The target was a GCN5-related N-acetyltransferase from Actinomycetes: MADRARLLSRYRELVLDELPRQARAEGWVVTADHCFGRIVLDHAVQARWYDVLDRRRSPAFAQLDDDRLAAAVALAERIAAEGDPLLRELDAQSLAWRGKRAGGRARPA

The starting design was a 78-residue minibinder: DEIEAALEEFIRNGGDEEDDAELFVDNYYIKRRRRAAAATAATLSDDDEDNVAAIQALRRRMYPTWRRLLRRHRRRLR

The site combined a helical surface around target H34, L41 and W49, a patch at L16 and F61, and a loop spanning R55 to P59, with many basic residues nearby. The binder laid helix 2 across it, while helix 4 met the loop. All structures here were predicted, and every outcome came from a model's score for the interface, with no experiment to confirm it. Each candidate was built on and compared with the best design so far, called the parent.

### Candidate 1: position 24

F to S at position 24, in helix 2, made the design far less likely to bind, by the model. The phenylalanine had only grazed target H34, yet the serine version could not be placed with confidence. The ring may have supported the binder's own fold.

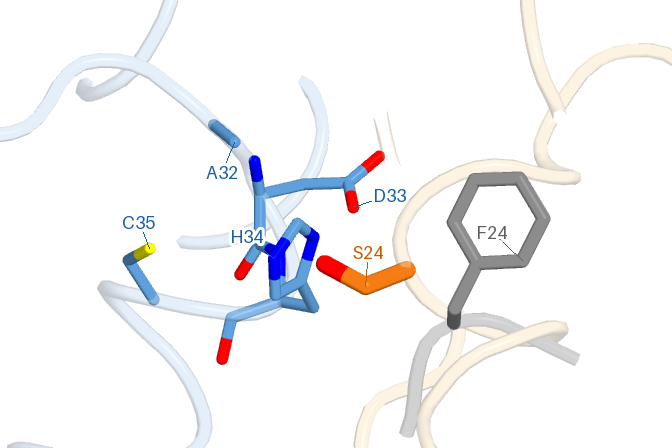
F (gray) to S (orange) at position 24, overlaid on the parent's pose near target A32 to C35 (blue). Each close-up shows one of several predicted models, with close polar atoms joined by dashes; the text follows the consensus of the predictions, so the two can differ.

### Candidate 2: position 19

D to L at position 19, in helix 2, was far inferior by the score. The aspartate had rested against target W49 and Y50 and formed a salt bridge with R98, whereas leucine merely brushed K100. Binder E18 also lost hold of target Y50. New salt bridges elsewhere apparently could not replace an acid here.

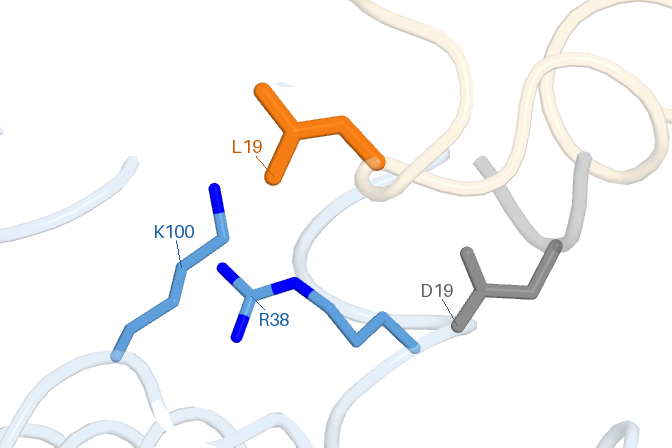
D to L at position 19, with the parent overlaid on the new pose near target R38 and K100.

### Candidate 3: positions 10 and 26

F to L at position 10, with D to E at position 26, left the score about level. Leucine in helix 1 still met target H34, and glutamate in helix 2 kept the hydrogen bond to the backbone of target A60. Both substitutions largely preserved the existing chemistry, and neither was kept.

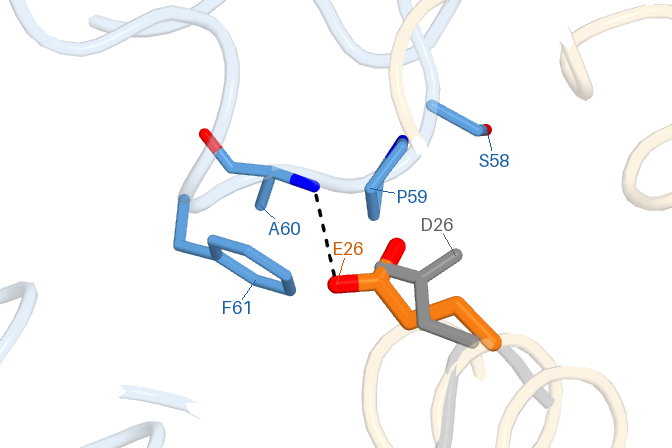
D to E at position 26, beside target P59 and A60.

### Candidate 4: position 20

With D to Y at position 20, in helix 2, the model rated binding less likely. The aspartate had touched target H34 and paired with R38. Tyrosine, bulky and uncharged, found no lasting partner, and the binder shifted, separating its D19 from target W49.

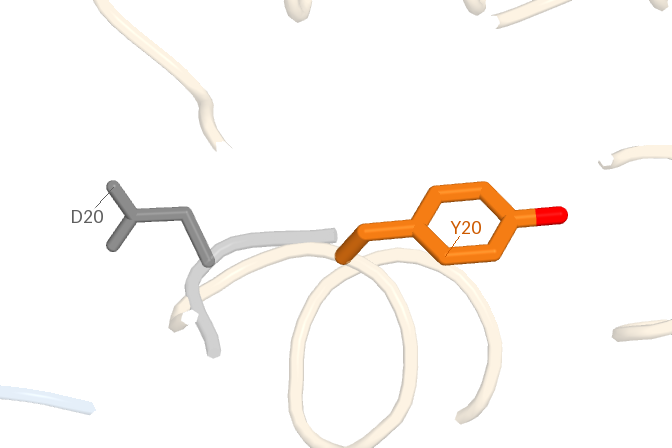
D to Y at position 20, with the parent overlaid on the new pose.

### Candidate 5: position 34

R to K at position 34, in helix 2, made little difference to the score. Lysine retained the charge but lost the salt bridge to target D17, suggesting that this pairing contributed little. The parent stayed.

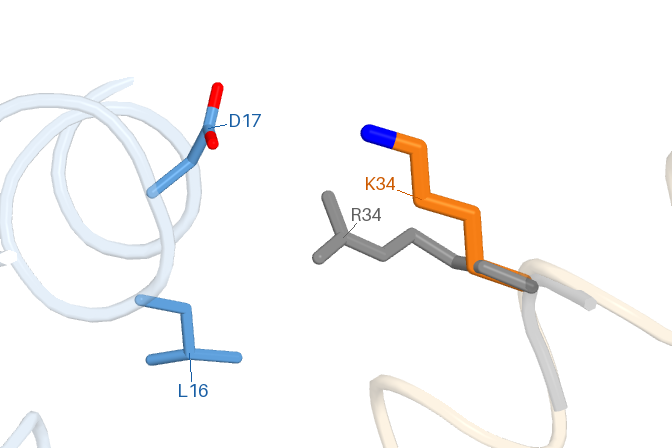
R to K at position 34, near target L16 and D17.

### Candidate 6: position 19

D to E at position 19 was superior by the score and was carried forward. Glutamate kept the contacts with target W49, Y50 and R98 and added a salt bridge to R48. Its extra methylene probably let one acid reach both arginines, outweighing the lost bridge between binder D20 and target R38.

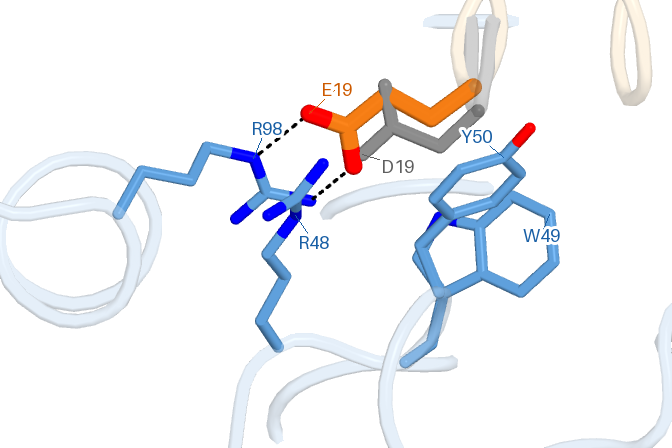
D to E at position 19, among target R48, W49, Y50 and R98.

### Candidate 7: position 22

The model found the design less likely to bind after E to I at position 22, in helix 2. Isoleucine touched target W49 and R55, as glutamate had, and added Y50, so the contacts alone did not explain the drop. Removing negative charge beside a basic surface may have mattered.

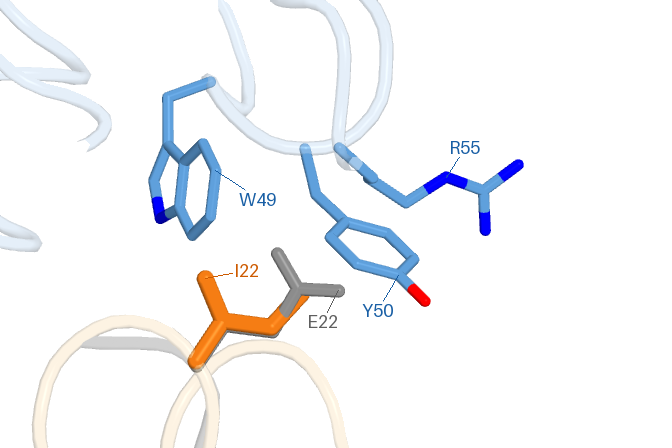
E to I at position 22, beside target W49, Y50 and R55.

### Candidate 8: position 59

R to L at position 59, in helix 4, proved far inferior by the score. Arginine had hydrogen-bonded to target S58 and the backbone of R55. A leucine side chain can make neither bond, which may be why the model found no reliable binding arrangement.

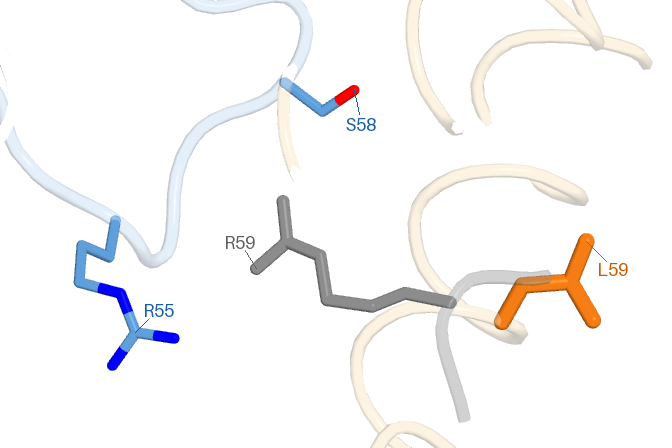
R to L at position 59, with target R55 and S58.

### Candidate 9: position 55

I to S at position 55, also in helix 4, lowered the modelled likelihood of binding. Packing against target S58 and P59 gave way to a hydrogen bond with S58, while binder Q56 and R59 lost their own bonds to that serine. Isoleucine's bulk probably kept the helix seated against the loop.

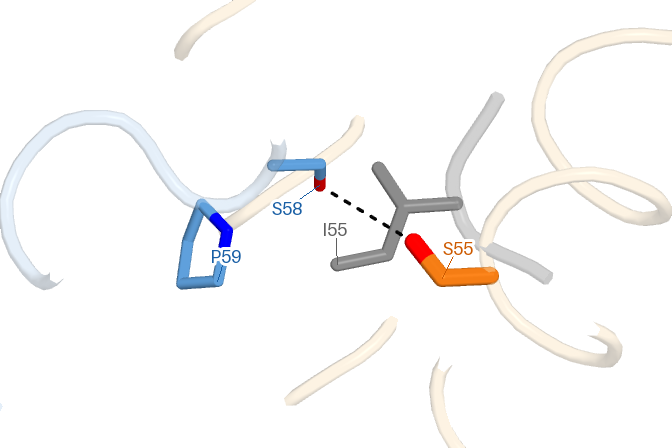
I to S at position 55, next to target S58 and P59.

### Candidate 10: positions 19 and 26

Combining E to Y at position 19 with D to F at position 26 gave a far inferior score. Tyrosine retained the packing and hydrogen-bonded to target R98, but the salt bridges to R48 and R98 disappeared. Phenylalanine lay against target P59 and F61 without the bond to the A60 backbone. Losing either acid, or both, could have been responsible.

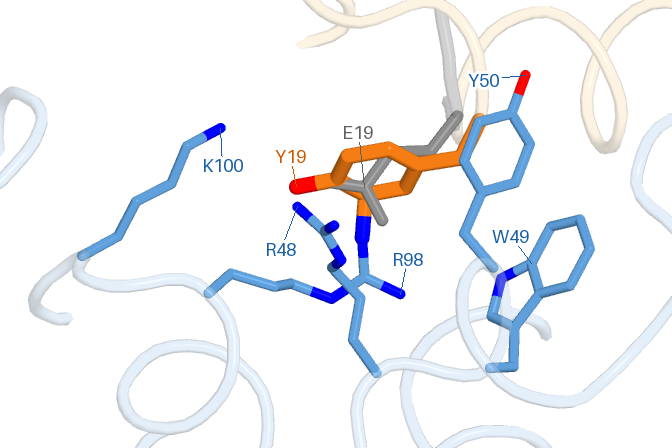
E to Y at position 19, among target R48, W49, Y50 and R98.

### Candidate 11: position 10

After F to S at position 10, binding was far less likely, by the model. Serine hydrogen-bonded to target H34 where the ring had packed, the binder moved, and its E17 lost target K100. Since leucine had been tolerated in candidate 3, the position seemed to need hydrophobic bulk, aromatic or otherwise.

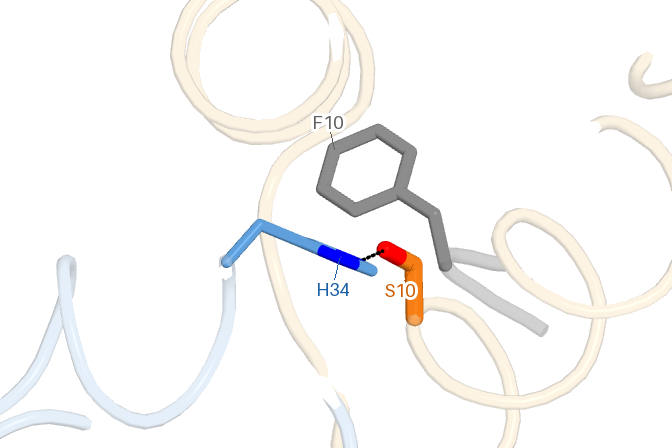
F to S at position 10, with the parent overlaid on the new pose near target H34.

### Candidate 12: position 30

I to W at position 30, in helix 2, was inferior by the score. Isoleucine had fitted against target R12, L16 and F61, and tryptophan lost F61. The broad, rigid ring was perhaps the wrong shape for that space.

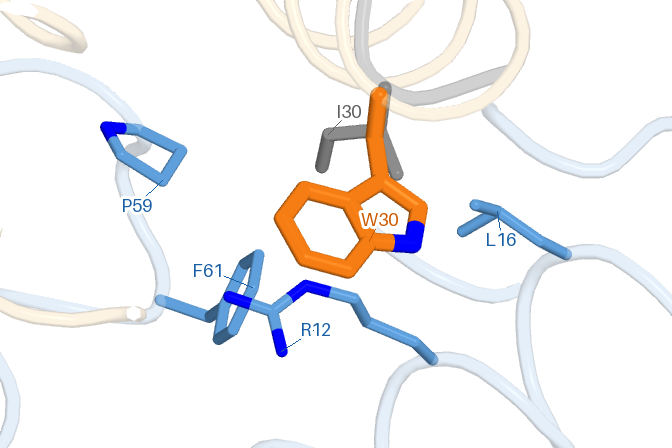
I to W at position 30, near target R12, L16 and F61.

### Candidate 13: position 34

R to L at position 34 left the design about as likely to bind, by the model, and was not kept. Arginine had paired with target D17 but also sat against the positively charged R12, which leucine only skimmed. Losing an attraction and a repulsion together may have evened out.

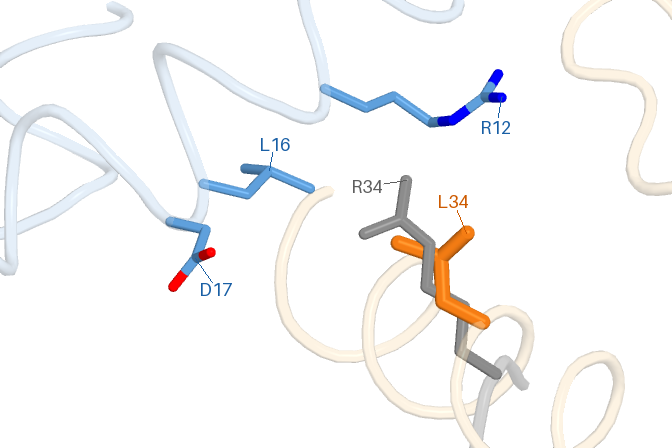
R to L at position 34, near target R12, L16 and D17.

### Candidate 14: positions 21 and 52

A to F at position 21 and V to S at position 52 together made binding more likely, by the model, and both entered the parent. Position 21, in helix 2, had no persistent target contact before or after. In helix 4, valine had hardly reached the target loop, whereas serine nestled against S58 and hydrogen-bonded to its backbone. That bond was a plausible contributor, but neither substitution was tested alone.

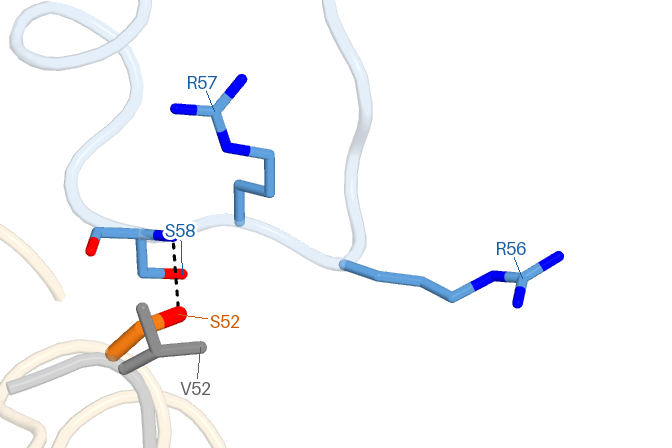
V to S at position 52, beside target R56, R57 and S58.

### Candidate 15: position 52

S to N at position 52 roughly tied with the parent by the score, so serine remained. Asparagine preserved the bond to the target S58 backbone while moving its packing to R57. Either small polar residue seemed adequate.

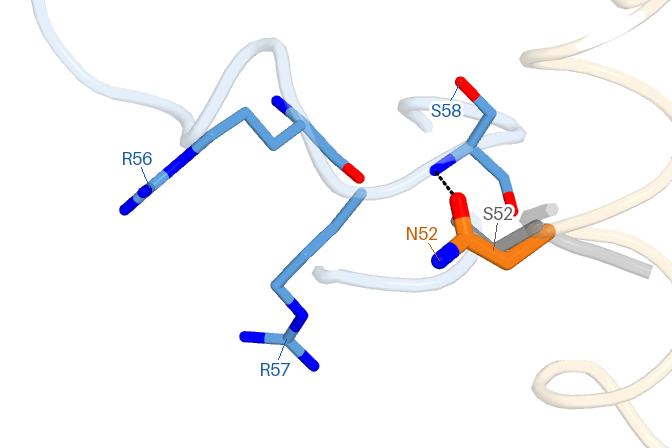
S to N at position 52, alongside target R56, R57 and S58.

### Candidate 16: position 13

The score hardly moved with N to D at position 13, in helix 1. These similarly shaped residues both leaned on target A32, and the added charge gained no partner. Asparagine stayed.

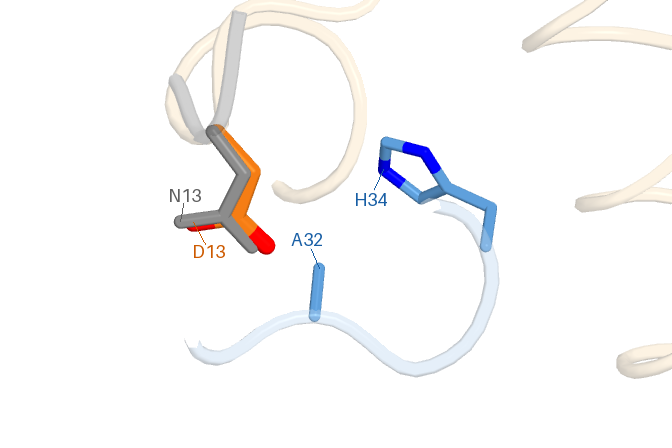
N to D at position 13, near target A32 and H34.

### Candidate 17: position 50

D to L at position 50, in helix 3, was superior by the score and gave a new parent. Aspartate had made no stable target contact, but leucine settled among target L8, R12, P59 and F61, probably burying a largely nonpolar patch. Binder E49 also gained a salt bridge to target R12, while binder R34 lost its bridge to target D17.

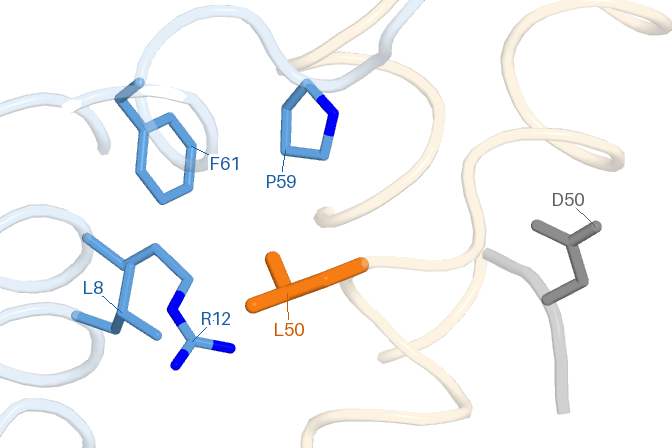
D to L at position 50, with the parent overlaid on the new pose among target L8, R12, P59 and F61.

### Candidate 18: positions 11 and 49

I to V at position 11, with E to L at position 49, was about equal by the score, and neither was adopted. Position 11, in helix 1, had no lasting target contact either way. In helix 3, leucine replaced a salt bridge to target R12 with packing, while binder R34 regained target D17, possibly compensating.

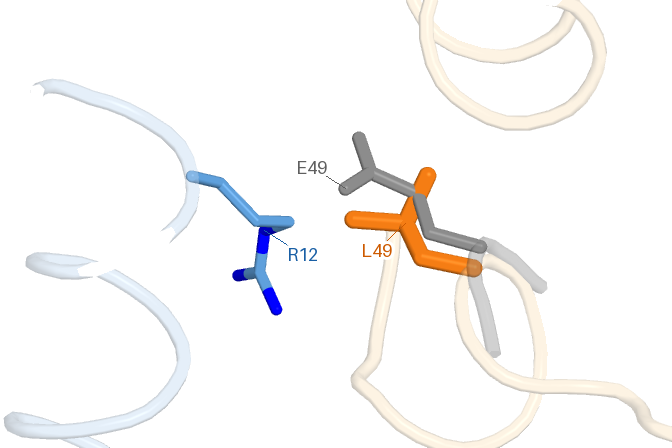
E to L at position 49, beside target R12.

### The resulting design

Candidate 17 was the best overall: DEIEAALEEFIRNGGDEEEDFELFVDNYYIKRRRRAAAATAATLSDDDELNSAAIQALRRRMYPTWRRLLRRHRRRLR

It carried D to E at position 19, A to F at position 21, D to L at position 50 and V to S at position 52. It was far superior to the start by the score, and its interface was predicted with confidence.

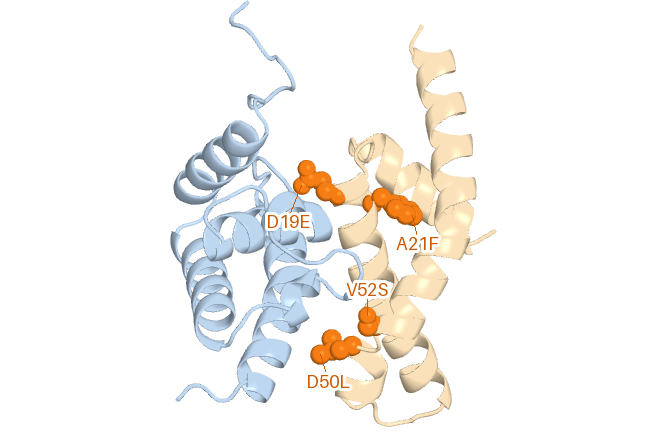
The final complex, with the target pale blue, the binder pale orange and the substituted side chains as orange spheres.

The predictions favored a binder with hydrophobic contacts flanked by acids. Position 19 did best with glutamate reaching target R48 and R98. Nonpolar bulk suited position 10 against target H34, as did leucine at 50 and isoleucine at 30 and 55 around target P59 and F61. Binder L23 and N27 sat centrally but were never varied.

Along the target's R55 to A60 stretch, the favored designs offered hydrogen bonds to the backbone, from an acid at binder position 26, a small polar residue at 52 and arginine at 59. Binder positions 13, 34 and 49 tolerated the substitutions tried. The predictions argued against removing the binder's acids at 19, 20 or 22, shrinking 10, 24 or 55 to serine, and putting tryptophan at 30 or leucine at 59.